The starting design was a 122-residue nanobody that sat across the helices of a J domain-containing protein and reached onto its tryptophan-rich C-terminal stretch.

Target sequence: MNYYDILGVDENADSESIKKAYKKLAKKHHPDLNPENVKSSEEHFKKINEAYHVLIDDKEREKYDQFGSEYIPRKAPQWQATNVWTGTWDYIR

Starting nanobody: QVQLVESGGGLVQAGGSLRLSCAASGSGVIFLSPGWYRQAPGKQRELVAVILPAGATYYADSVEGRSTISSDNAKNTVYLQLSSLKPEDTAVYYCNAYALPRRNLTDLLKYWGQGTQVTVSS

Numbering runs sequentially along each chain, without an antibody scheme. Every structure and effect on binding described here comes from computation, not experiment.

Phe31 and Pro34 of the binder's CDR1 joined framework residues around target Trp85, while binder Ser33 hydrogen-bonded to target His30. CDR2 lay along the target's Tyr22 to Leu33. In CDR3, Tyr98 and Leu108 met target Phe45, and Lys110 formed a salt bridge with target Asp32. Each candidate was made from the best design so far, called the working design.

The first candidate combined F31P and L32P, and its predicted affinity was far lower. Binder Phe31 had rested against target Trp85, and Leu32 against target Trp89 and Ile92. No reliable pose emerged with the prolines, which may have distorted CDR1 while removing hydrophobic surface.

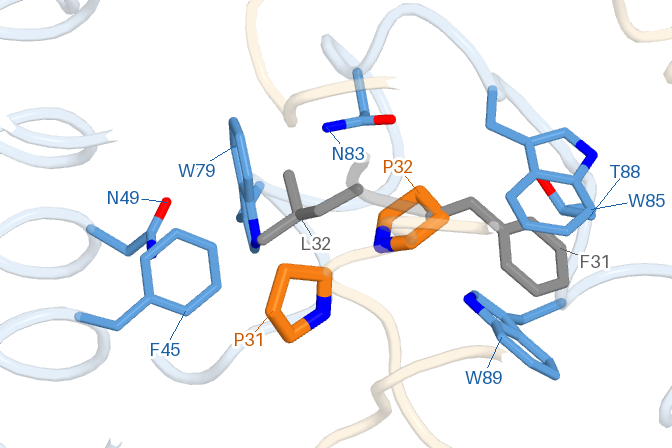
L32P and F31P near target Phe45, Trp85 and Trp89, with old side chains gray, new ones orange and target residues blue. These views use one predicted model apiece and draw its polar contacts as dashes; a bond that most other predictions lack is treated as absent in the text.

S33W with V50Y was predicted to impair binding severely. Binder Ser33 had bonded to target His30, which Val50 in CDR2 only grazed. The mutant could not be placed with confidence, perhaps because there was too little room for large rings.

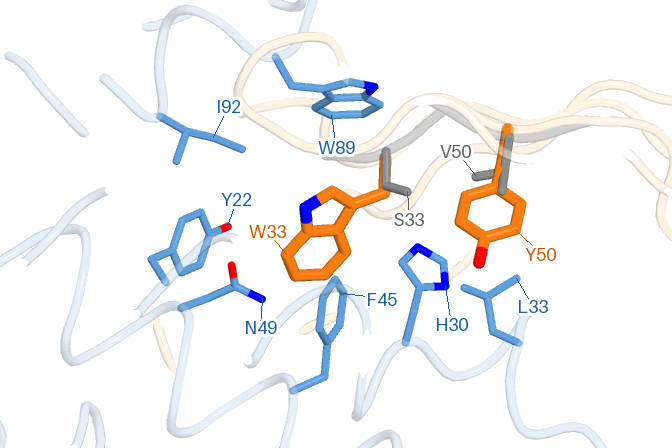
S33W and V50Y laid onto the earlier pose, near target His30, Leu33 and Phe45.

P34V and R102A left predicted affinity about the same. Valine kept proline's contact with target Trp85, but the alanine in CDR3 lost arginine's backbone hydrogen bond to target Ala76. The pose shifted, trading some old contacts for packing on target Phe45, and the pair was not kept.

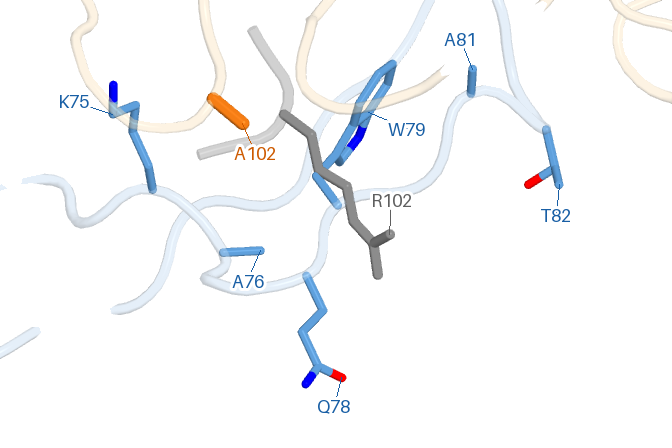
R102A beside target Ala76, Trp79 and Ala81.

Pairing S33K with L105W was computed to be highly unfavorable. The original binder residues had touched target His30 and Ala76, respectively. Both replacements were bulkier, but there was no dependable pose to show whether crowding was responsible.

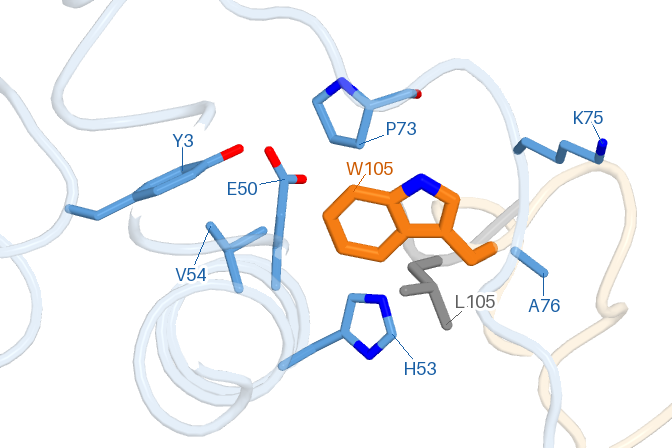
L105W near target Glu50, Pro73, Lys75 and Ala76.

S33P and Y98Q together were predicted to destabilize the complex greatly. Proline removed the binder's hydroxyl beside target His30, and glutamine removed the ring covering target His30, Pro31 and Phe45. No convincing pose remained, possibly because both mutations disturbed the same patch.

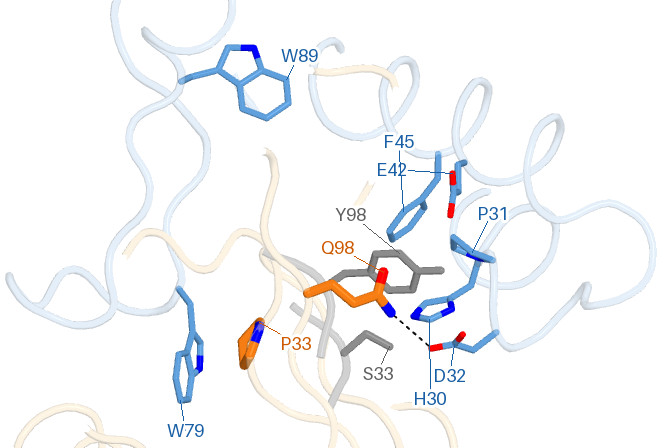
Y98Q and S33P around target His30, Pro31, Glu42 and Phe45.

With F31P and S33D, predicted affinity was much lower. The replaced binder residues had engaged target Trp85 and His30, and the mutant's placement was uncertain. Burying aspartate's charge could be costly, as could losing the phenylalanine ring.

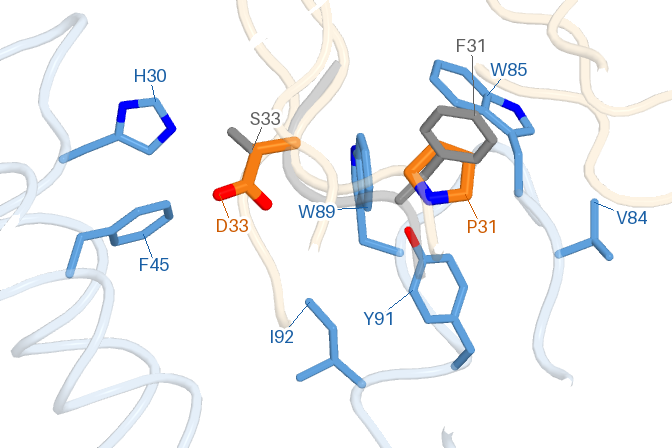
F31P and S33D laid onto the earlier pose, near target His30 and Trp85.

L32Y plus R103K was predicted to impair binding. Binder Tyr32 gave up leucine's packing against target Trp89 and Ile92 for contact with target Gly87 and a backbone hydrogen bond to Val84. Binder residue 103 stayed peripheral. The pose moved, and the new contacts apparently did not repay the lost hydrophobic ones.

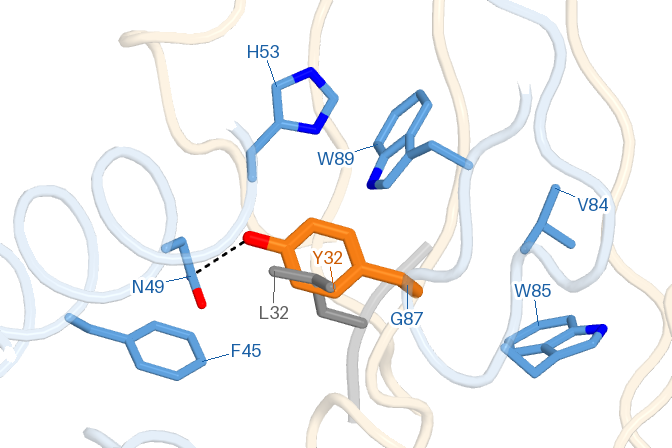
L32Y among target Val84, Trp85, Gly87 and Trp89.

The candidate carrying S33P and R102K was predicted to be severely damaging. Binder Ser33 had bonded to target His30 and binder Arg102 to target Ala76, and no trustworthy pose survived their replacement. Lysine preserves arginine's charge and backbone, so suspicion falls on the proline, though it was not tested alone.

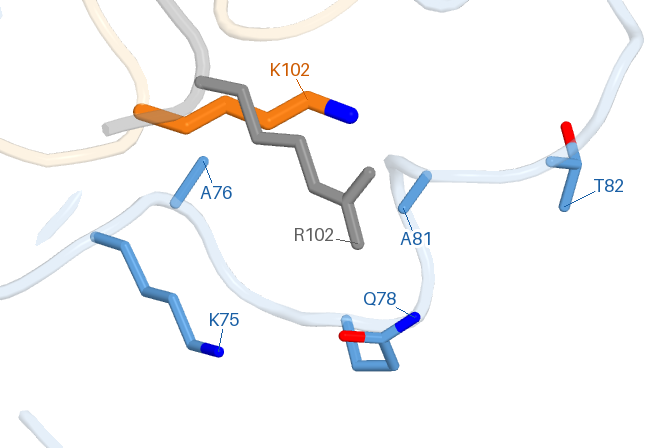
R102K beside target Lys75, Ala76 and Ala81.

F31Y with K110H was predicted to be tolerated, with no clear gain. Tyrosine lay against target Trp85 as phenylalanine had, while histidine lost the salt bridge to target Asp32. That bridge therefore looked dispensable in this pairing. The starting sequence remained the working design.

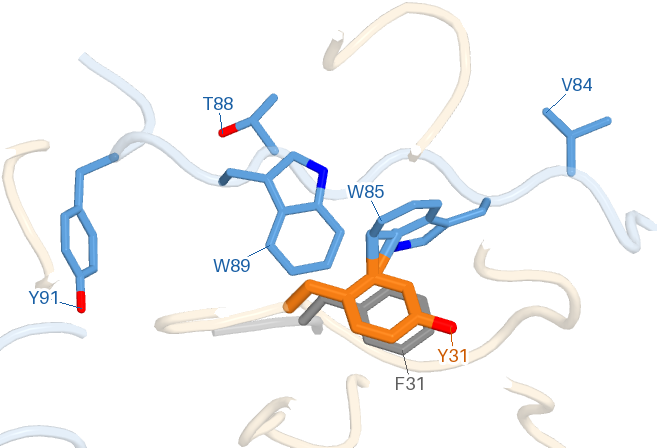
F31Y near target Val84, Trp85 and Trp89.

Next came P34V with A54L, and predicted affinity was higher. Binder Val34 still met target Trp85. In CDR2, where alanine had touched only target Lys23, Leu54 also reached target Lys19 and made a backbone hydrogen bond to Lys23. Lysines have long hydrocarbon stems that suit a leucine, a plausible source of the gain, although valine may have contributed. Both mutations entered the working design.

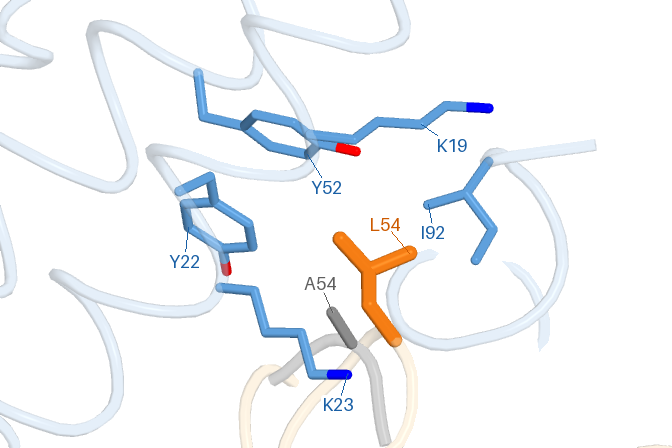
A54L beside target Lys19, Tyr22 and Lys23.

Y98F and L105H were computed to be unfavorable. The binder's ring at 98 stayed on target His30 and Pro31 but traded Phe45 for Asp32, and binder His105 lost leucine's packing against target Lys75 and Ala76. The pose also shifted, taking binder Phe31 and Val34 off target Trp85, so the cost may reflect looser packing in several places.

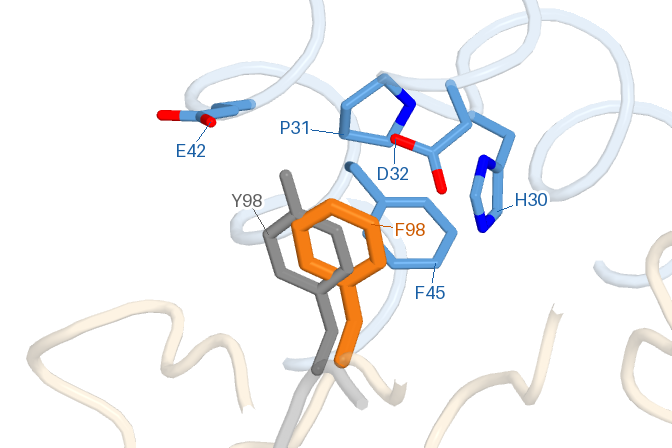
Y98F among target His30, Pro31, Asp32 and Phe45.

Predicted affinity was essentially unchanged by L54F and G55K. Phenylalanine kept leucine's contacts and added target Tyr22 and Tyr52, while binder Lys55 gained a backbone hydrogen bond to target Asp90. The contacts do not explain why these additions brought no benefit, and neither mutation was adopted.

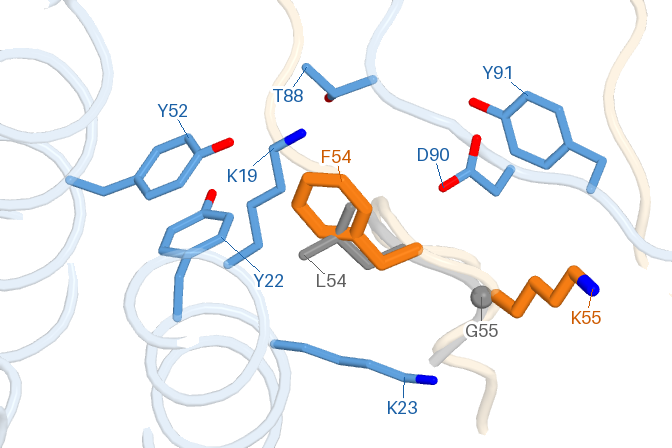
L54F and G55K near target Lys19, Tyr22, Lys23, Tyr52 and Asp90.

I30V combined with L52F was predicted to destabilize the complex substantially. The shorter valine in CDR1 lost contact with target Ala76, while phenylalanine in CDR2 kept target Ala26 and His30 and added Lys27. Binder Leu105 also came off target Lys75. These modest changes do not readily account for so large a drop.

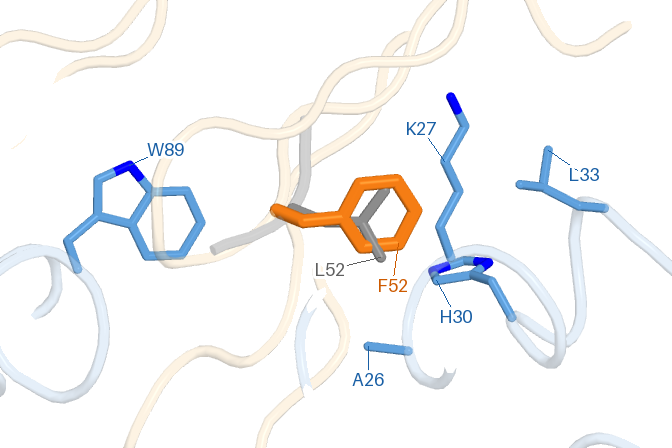
L52F beside target Ala26, Lys27 and His30.

F31I and P101S were computed to be roughly neutral. Isoleucine retained phenylalanine's contacts with target Val84 and Trp85 and added Trp89, suggesting that this site does not require an aromatic ring. Binder residue 101 had no lasting target contact in either form. The working design stayed as it was.

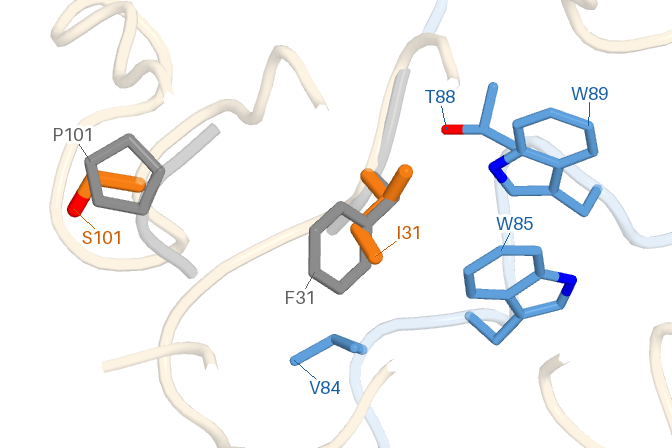
F31I and P101S with target Val84, Trp85 and Trp89.

L100S with R103Q made little difference to predicted affinity. Binder Leu100 had only brushed target Asn49 and His53, as binder Arg103 had target Arg74 and Lys75. Their replacements made no steady contact, but there was apparently little to lose. Neither was carried forward.

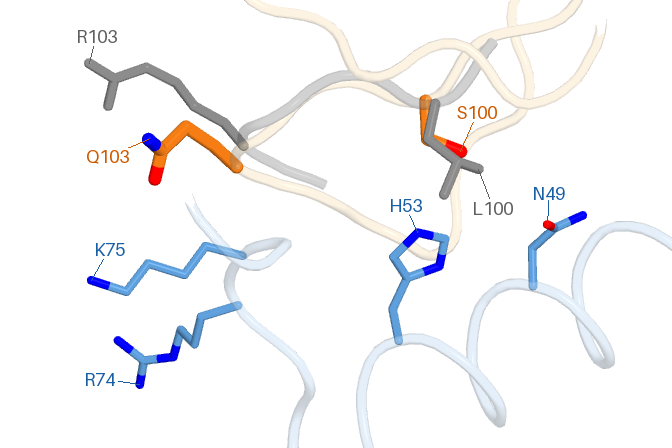
R103Q and L100S near target Asn49, His53, Arg74 and Lys75.

Y58G and T106S were predicted to improve binding. Glycine in CDR2 surrendered most of tyrosine's contact with target Leu33, while serine in CDR3 hydrogen-bonded to target Glu50, which threonine had simply leaned against. The pose shifted, bringing binder Val50 onto target Leu33 and binder Ala56 onto target Lys27. The new bond, the resettled CDR2 or both may have helped, and the pair joined the working design.

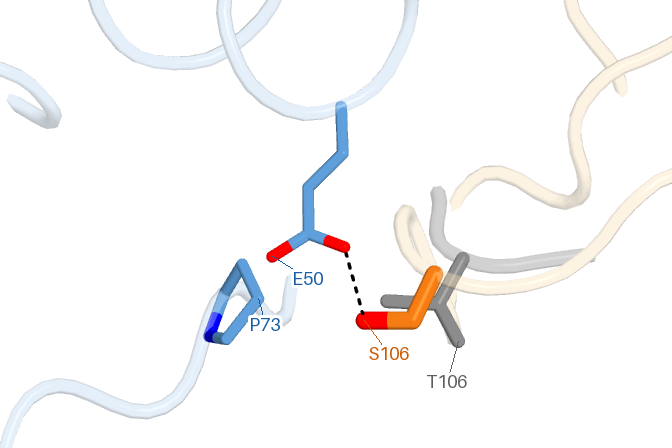
T106S beside target Glu50 and Pro73.

For F31P with V34M, predicted affinity was lower. Both new residues kept contact with target Trp85 and reached Trp89, but binder Ser33 lost its packing on target His30, and binder Tyr98 its hydrogen bond to target Glu42. Proline at 31 was thus compatible with a defined pose here, though the pair may have strained the neighboring patch.

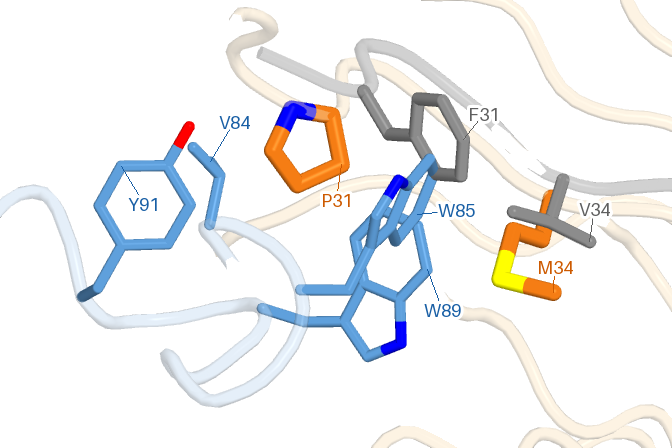
F31P and V34M near target Val84, Trp85 and Trp89.

L32V together with R102L was predicted to be advantageous. Valine preserved leucine's contacts with target Phe45 and Asn49. Binder Arg102 had placed a positive charge near target Lys75, whereas Leu102 kept the backbone hydrogen bond to that lysine and nestled against it. Relief of repulsion is a reasonable explanation, though the mutations were not separated. Both were kept.

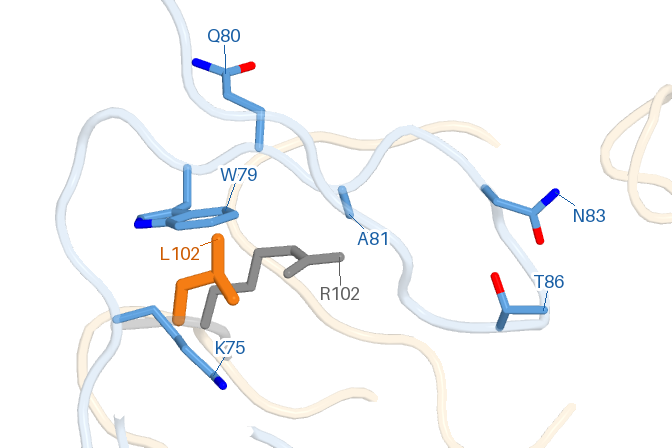
R102L near target Lys75, Trp79 and Ala81.

That candidate was the best overall, with far higher predicted affinity than the start and a confidently modelled interface. It carried L32V, P34V, A54L, Y58G, R102L and T106S.

Final nanobody: QVQLVESGGGLVQAGGSLRLSCAASGSGVIFVSVGWYRQAPGKQRELVAVILPLGATGYADSVEGRSTISSDNAKNTVYLQLSSLKPEDTAVYYCNAYALPLRNLSDLLKYWGQGTQVTVSS

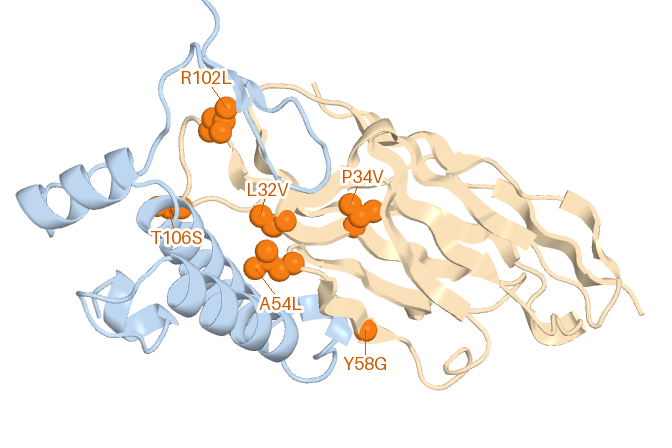
The final complex, with the target pale blue, the binder pale orange and side chains that differ from the start as orange spheres.

Against this target, the predictions favor a binder that covers the patch formed by target His30, Pro31, Asp32 and Phe45. On the binder, that meant a small, hydrogen-bonding Ser33, an aromatic Tyr98, a polar Tyr37 facing the aspartate, and aliphatic side chains at 32 and 108 against the phenylalanine. Hydrophobic residues at binder 31 and 34 covered target Val84 and Trp85, with phenylalanine, tyrosine and isoleucine all predicted to be tolerated at 31.

Around that center, the predictions favor hydrophobic side chains against the target's lysines: leucine or phenylalanine at binder 54 for Lys19 and Lys23, and leucine at binder 102 for Lys75. They also favor serine at binder 106, facing target Glu50, in combination with glycine at binder 58.

They argue most consistently against replacing binder Ser33 or adding prolines at 31 to 33. Pairs that put aromatic rings at binder 32, 50 or 52, or replaced Tyr98 or Leu105, were also computed to be unfavorable. Because every mutation came with a partner, these preferences are firmest where different pairings agreed.